Nanobody designs against a Thermoplasmata formylmethanofuran dehydrogenase subunit E domain-containing protein

Target sequence: MYEALKQIKNFHGHLGPYAVIGYRMGLIAKEKVNGNPFSLNATVWTNNIPPMSCVIDGIQISSGCTLGKGNISLKKSNFIKAEFYSKDGQFLQIVLKPEIKEEIDQNVNNKNIINYSEKIFKRSDFELFDIKK

Starting nanobody, numbered sequentially along the chain: QVQLQESGGGLVQPGGSLRLSCAASGRILSIHAASWFRQAPGKEREFVAVAIFVAGRTFYADSVQGRFTVSRDDAKNTVYLQMNSLKPEDTAVYYCAIYADTGEYDSDLYWGQGTQVTVSA

In silico complex, binder last:
């Protein structure tokens, strides 16, 4: 946990729940698909406005799908979904549960954001996401 | 609900060409990605090609690079594998897999039934 949160904070500039969500999505992708950052591709549905858009940074840190490598693409949406594809034809879909997004949007503030982000990091995959392979 | 129909296989001489089709029917909003695999008798299924249409990226196995091309026709919900300069080692049953959006937030992977390609003198 501490190493992951440190990576997020160092890259993203602070610790937030959507960066944590994205970090968790990228970990699932590496576990369930090819973990090689040069063979993995991501398409991320999110909006262009923080805090929701911070999911992009989390995915970049953990998955190795980055703008610099050209293996991450963005689609505008009002929901958070990531699709991961390997060069050997494997597919994975991860959708943030709408009730989790609503929970974050309604309860997180400047005073609790760090504590809330740590709580989100500790929740299980099936509590946070709908996952299809 | 969603069904894939593969076609375009058959017998061809070395150096020849075939175009495999993988047509999707049913309720599909969009095709996000498609891949092709093949399995020769007594061998394990192997990767041939993947096109990630939502990202505009395509990758090929080293053994087919430069000879095979994946494409699609969005109006027909059909994915193609153009196979040129065919060799006897390309002989296999070819399977398509389509990752398609069938509803809001929901994408699923669908497999074709397979089509035989035989490259023989």
């Amino acid at each position: 946990m501490y190493e992951a949160l440190k990576q997020i904070k160092n890259f993203h500039g602070h610790l937030g729940p959507y960066a944590v969500i994205g970090y968790r999505m990228g970990l699932i992708a590496k576990e369930k698909v090819n973990g090689n950052p040069f063979s993995l591709n991501a398409t991320v549905w999110t909006n262009n406005i923080p805090p929701m858009s911070c999911v992009i940074d989390g995915i970049q840190i953990s998955s190795g799908c980055t703008l610099g490598k050209g293996n991450i693409s963005l689609k505008k949406s009002n929901f958070i979904k990531a699709e991961f594809y390997s060069k050997d034809g494997q597919f994975l879909q991860i959708v943030l549960k709408p009730e989790i997004k609503e929970e974050i949007d309604q309860n997180v503030n400047n005073k609790n954001i760090i504590n809330y982000s740590e709580k989100i990091f500790k929740r299980s995959d099936f509590e946070l996401f709908d996952i299809k392979k | 609900q969603v069904q894939l129909q593969e076609s375009g296989g058959g017998l061809v001489q070395p150096g020849g060409s075939l175009r495999l089709s993988c047509a999707a029917s049913g309720r599909i909003l969009s095709i996000h990605a498609a891949s092709w695999f093949r399995q020769a008798p007594g061998k394990e299924r192997e990767f041939v090609a993947v096109a990630i249409f939502v990202a505009g990226r395509t990758f090929y196995a080293d053994s087919v690079q430069g000879r095979f091309t994946v494409s699609r026709d969005d109006a027909k919900n059909t994915v193609y594998l153009q196979m040129n300069s065919l060799k006897p080692e390309d002989t296999a049953v070819y399977y398509c897999a389509i990752y398609a959006d069938t509803g809001e937030y929901d994408s699923d992977l669908y497999w074709g039934q397979g089509t035989q390609v035989t490259v023989s003198a």

All structures and binding effects described here are inferred by computation, and none has been observed in an experiment.

1. Q: What does Arg57Lys/Tyr99Arg do to the starting design, our first reference? The binder's Arg57, in CDR2, lies against target Asn41 and hydrogen-bonds to it and to the backbone of Gly70. Tyr99, in CDR3, rests on target Glu83, Tyr85, Phe91 and Gln93.

A: Predicted binding is improved, and this design becomes the reference. Lys57 keeps only the bond to Gly70, while Arg99 stays against Phe91 and hydrogen-bonds to the backbone of target Lys133. Arginine's reach may help, but the mutations arrive together, so neither can be credited alone.

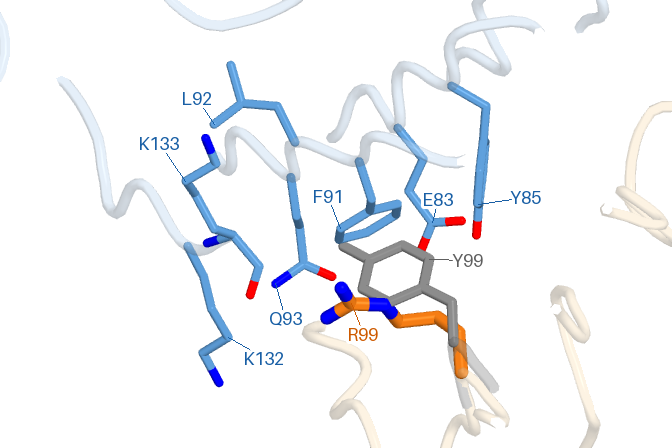
Tyr99Arg is shown near target Glu83, Tyr85, Phe91, Gln93 and Lys133, with the old side chain gray, the new one orange and the target's residues blue. Throughout, dashed lines are the polar contacts of just the one model drawn; a bond that most other predictions lack is treated as absent in the text.

2. Q: How does Ile52Asn/Phe59Leu fare? Both positions are in CDR2, where Ile52 touches target Tyr85 and Phe59 lies against target Asn41 and Lys87.

A: The design is predicted to bind much more weakly, so the reference stays. Asn52 still meets Tyr85, but Leu59 retains only Lys87. The binder's Ala33 also loses Tyr85, and its Val50 loses target Gly89. Less nonpolar surface and the missing ring probably loosen this patch, though the two effects cannot be separated.

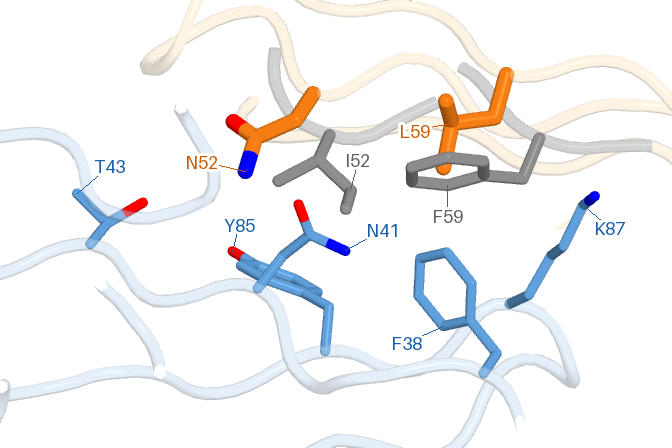
Ile52Asn and Phe59Leu are shown with target Asn41, Thr43, Tyr85 and Lys87.

3. Q: What follows from Val54Tyr? This CDR2 valine sits against Thr43 and Trp45 on a strand of the target.

A: Predicted binding is weaker, and the valine is kept. Tyr54 holds both contacts and extends to target Lys75, but the binder's Ser107 loses its backbone hydrogen bond to target Gln93. The larger ring may shift the whole nanobody, gaining a local contact at the expense of the fit elsewhere.

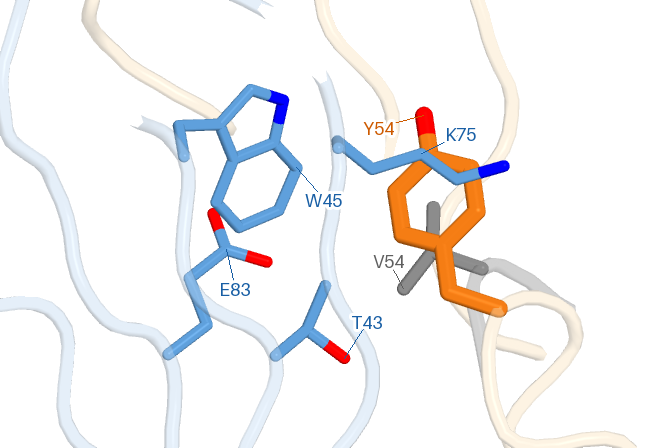
Val54Tyr is shown with target Thr43, Trp45, Lys75 and Glu83.

4. Q: What about Val50Lys, also in CDR2? The valine contacts Gly89, at a turn in the target.

A: By the model, this design is less likely to bind, and it is set aside. Lys50 only grazes target Tyr85, Ser86, Gly89 and Gln90, and the binder's framework residue Phe47 loses contact with target Asp88 and Gly89. A long, charged side chain seems to fit poorly where a compact, nonpolar one lets the turn sit close.

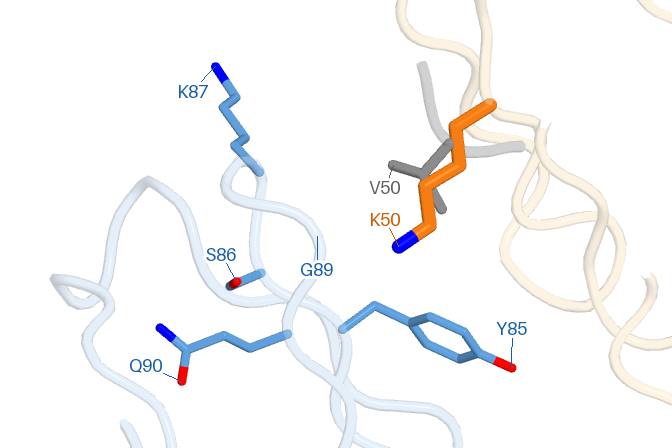
Val50Lys is shown with target Tyr85, Ser86, Lys87, Gly89 and Gln90.

5. Q: What is the effect of Ile52Glu? In the reference, this CDR2 isoleucine leans on the ring of target Tyr85.

A: This is expected to be a far weaker binder, and the reference is unchanged. The model cannot place the nanobody reliably, so there are no new contacts to describe. One plausible reason is the cost of drawing a carboxylate out of water to sit against an aromatic ring.

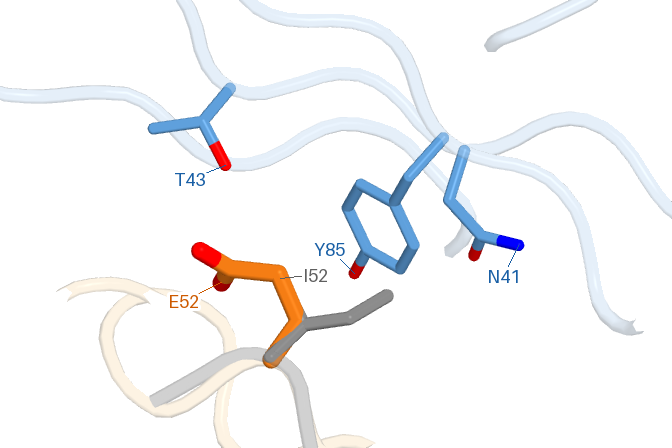
Ile52Glu is shown with target Asn41, Thr43 and Tyr85.

6. Q: How does the design respond to Ser107Tyr in CDR3? The serine's side chain hydrogen-bonds to target Glu83 and Gln93, and its backbone also bonds to Gln93.

A: Predicted binding is greatly reduced, so Ser107 remains. No dependable binding arrangement emerges. Tyrosine also has a hydroxyl, but carries it at the end of a bulky ring, probably too far out to replace serine's short-range bonds.

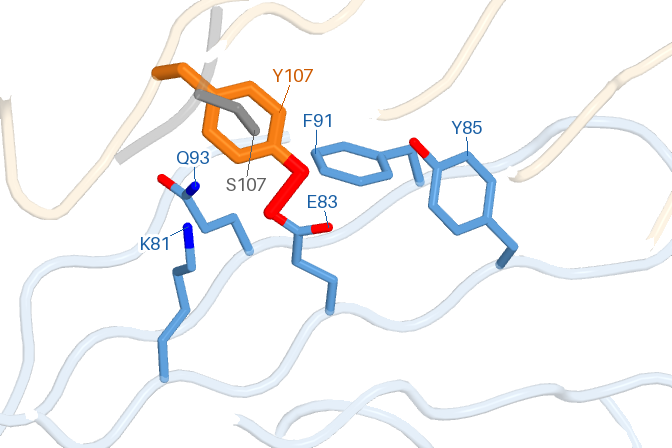
Ser107Tyr is shown with target Lys81, Glu83, Tyr85, Phe91 and Gln93.

7. Q: And Ser107Asp? It replaces the same CDR3 serine, the hydrogen-bond partner of target Glu83 and Gln93.

A: The design is much less likely to bind, by the model, and is not carried forward. Asp107 merely brushes target Lys81, Gln93 and Lys132. The binder's His32 no longer rests against target Glu83, and its Val50 loses Gly89. Aspartate normally cannot donate a side-chain hydrogen bond and would repel Glu83. With the tyrosine result, this suggests that the site needs a small, neutral donor.

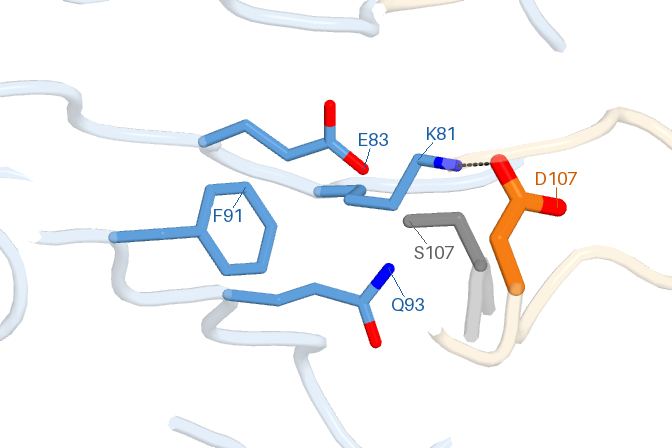
Ser107Asp is shown with target Lys81, Glu83, Phe91 and Gln93.

8. Q: Where does Ile52Thr lead? The CDR2 isoleucine touches target Tyr85, and threonine has similar branching but is smaller and polar.

A: It is predicted to bind more weakly, leaving the reference in place. Thr52 still touches Tyr85, but the binder's Ala33 loses its contact with that ring. The drop is milder than for the designs carrying Asn52 or Glu52, perhaps because threonine keeps some of isoleucine's shape and nonpolar surface.

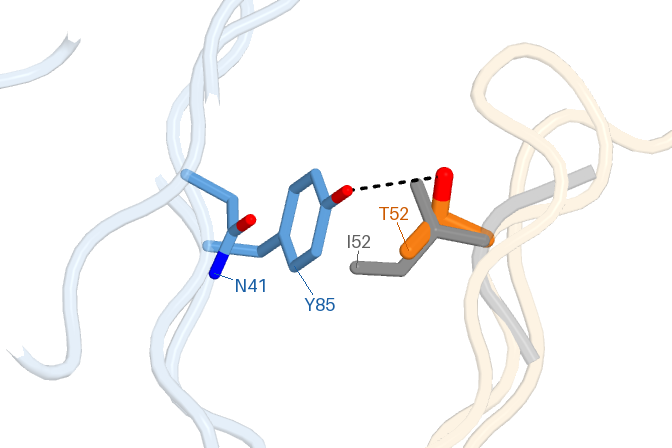
Ile52Thr is shown with target Asn41 and Tyr85.

9. Q: What happens with Asp101Gln? This CDR3 aspartate makes no persistent contact with the target.

A: Predicted binding is stronger, and the design becomes the reference. Gln101 has no lasting partner on the target either, so the contacts do not explain the gain. Removing a negative charge might alter the loop's preferred shape or its long-range electrostatics.

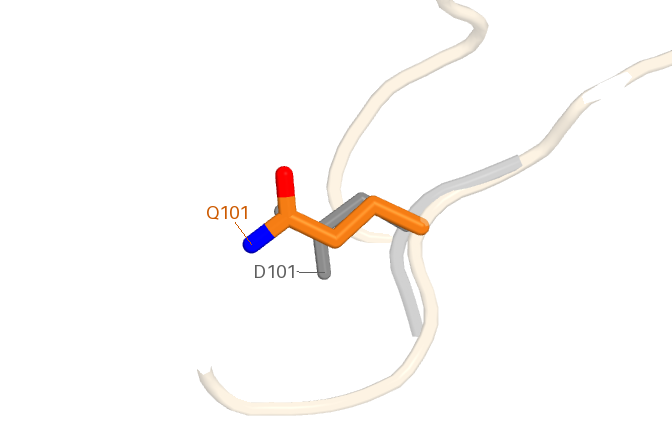
Asp101Gln is shown, with no target residue close enough to be drawn.

10. Q: What comes of Asp106Tyr in CDR3? The aspartate forms a salt bridge with target Lys132 and a hydrogen bond with target Gln93.

A: The design is predicted to bind more tightly and takes over as the reference. Tyr106 spreads across target Gln93, Val95, Asp130 and Lys132, and hydrogen-bonds to Asp130. Its neighbor Tyr105 gains contact with target Pro98, although the binder's Val50 loses Gly89 and the Ser107 side chain loses its bond to Gln93. Broad ring contact, anchored by a hydroxyl, is probably worth more here than a salt bridge that competes with water.

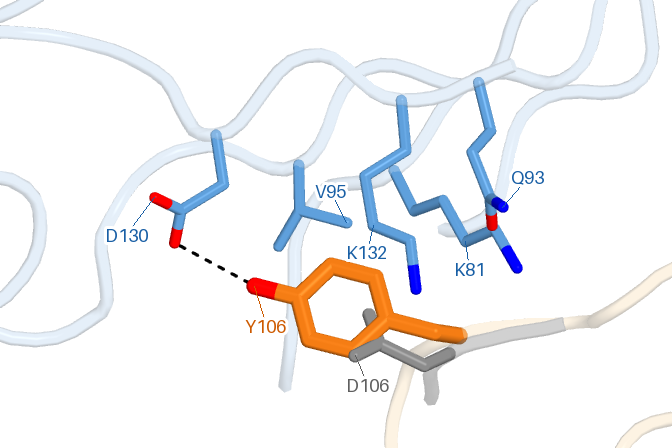
Asp106Tyr is shown with target Gln93, Val95, Asp130 and Lys132.

11. Q: How does Leu109Asn compare? In the current reference, this CDR3 leucine does not consistently touch the target.

A: Predicted binding is essentially unchanged, and the leucine stays. Asn109 forms no regular contact either. The position appears to contribute little at this stage, which would explain why a polar replacement is tolerated.

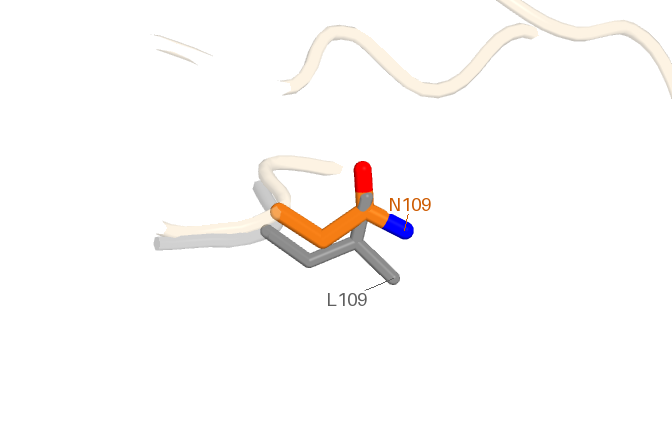
Leu109Asn is shown, with no target residue near enough to appear.

12. Q: What is the result of Phe53Ile? This CDR2 phenylalanine sits between the interface residues Ile52 and Val54, but has no stable contact of its own with the target.

A: The design is expected to be a stronger binder and is adopted as the reference. Ile53 also stays off the target, yet the binder's Ile52 gains contact with target Asn41, and its Phe59 with target Tyr85 and Ser86. The effect is probably indirect, with the smaller, branched side chain letting CDR2 settle closer.

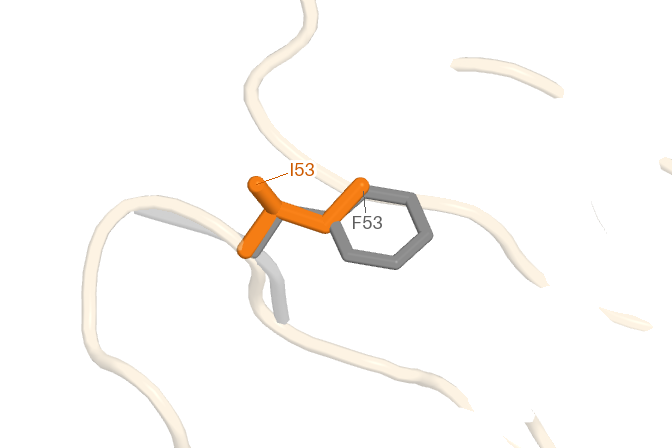
Phe53Ile is shown, with no target residue within drawing range.

13. Q: What does Phe59Tyr bring? The CDR2 phenylalanine now lies against target Asn41, Tyr85, Ser86 and Lys87.

A: Predicted binding is about the same, so Phe59 is retained. Tyr59 keeps Asn41, Ser86 and Lys87, loses Tyr85 and adds no hydrogen bond. The ring seems to do the work, with the hydroxyl offering no net benefit.

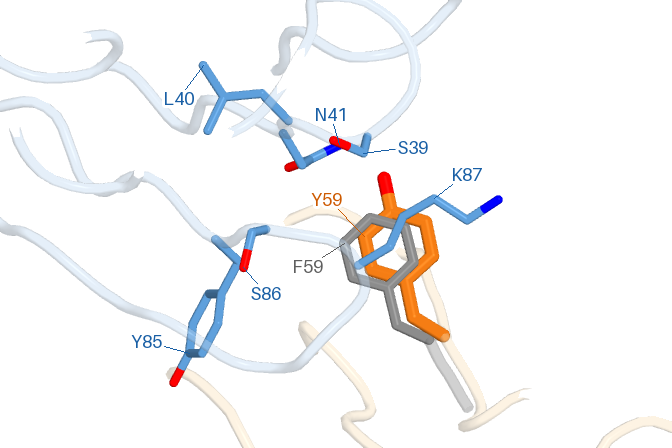
Phe59Tyr is shown with target Asn41, Tyr85, Ser86 and Lys87.

14. Q: How does His32Tyr/Arg99Tyr turn out? His32, in CDR1, rests on target Trp45 and Glu83 and hydrogen-bonds to Glu83. Arg99, in CDR3, now hydrogen-bonds to target Tyr85 and lies against Phe91.

A: Predicted binding is far weaker, and both mutations are dropped. The model finds no trustworthy placement for the nanobody. Tyr99 was accommodated in the starting design, which casts suspicion on losing the histidine's bond to Glu83, or on crowding between the new rings. Neither mutation is tested alone, so the cause remains uncertain.

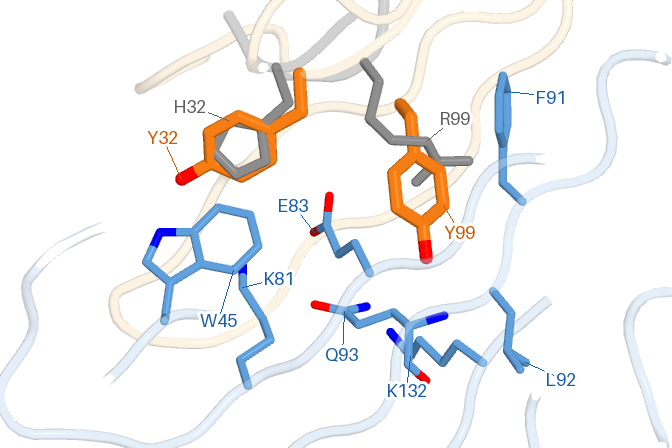
His32Tyr and Arg99Tyr are shown with target Trp45, Glu83, Phe91 and Gln93.

15. Q: What does Val50Ile change? In the current reference, this CDR2 valine touches target Tyr85.

A: The design is about as likely to bind as before, by the model, and the reference stands. Ile50 keeps the Tyr85 contact. The binder's Phe47 gains target Lys87, its Phe59 loses Tyr85 and Ser86, and its Arg99 now lies against Tyr85 without hydrogen-bonding to it. These shifts appear to cancel. Unlike lysine, a slightly larger nonpolar residue seems acceptable here.

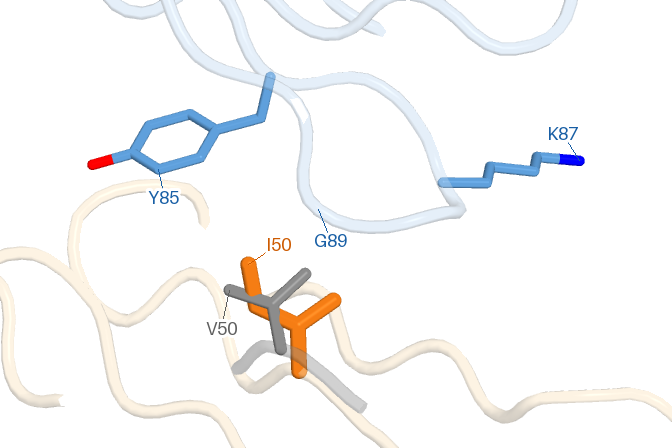
Val50Ile is shown with target Tyr85, Lys87 and Gly89.

The best design overall is design 12, carrying Phe53Ile/Arg57Lys/Tyr99Arg/Asp101Gln/Asp106Tyr. It is predicted to bind much more tightly than the starting nanobody, and its interface is modelled with confidence.

Final sequence: QVQLQESGGGLVQPGGSLRLSCAASGRILSIHAASWFRQAPGKEREFVAVAIIVAGKTFYADSVQGRFTVSRDDAKNTVYLQMNSLKPEDTAVYYCAIRAQTGEYYSDLYWGQGTQVTVSA

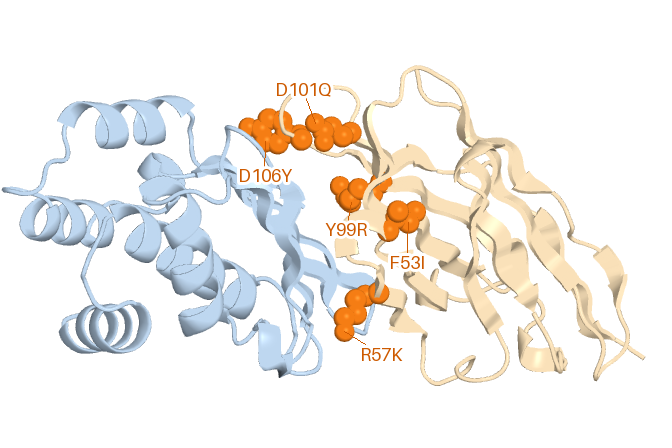
The whole final complex is shown with the target in pale blue, the binder in pale orange and the side chains that differ from the start as orange spheres.

Q: What does this target want from a binder?

A: The predictions favor nonpolar cover around target Tyr85, supplied by the binder's Ala33, valine or isoleucine at 50, isoleucine at 52 and an aromatic ring at 59. Nearby, framework Phe47 meets the target's Asp88 and Gly89, and a compact Val54 suits its Thr43 and Trp45.

Among the polar contacts, the predictions favor keeping the binder's His32 and the small Ser107 as hydrogen-bond partners for target Glu83, with the backbone at 107 bonding to Gln93. Lys57 and Arg99, supported only as a pair, bond to target Gly70 and Tyr85 respectively. Farther along CDR3, Tyr105 and Tyr106 cover the area around target Val95, and tyrosine at 106, with its bond to Asp130, is preferred to a salt-bridging aspartate. Away from direct contact, Ile53 and Gln101 each improve predicted binding.

The model disfavors lysine at binder position 50, polar or charged residues at 52, a bulky ring at 54, bulk or negative charge at 107, and tyrosines at 32 and 99 together.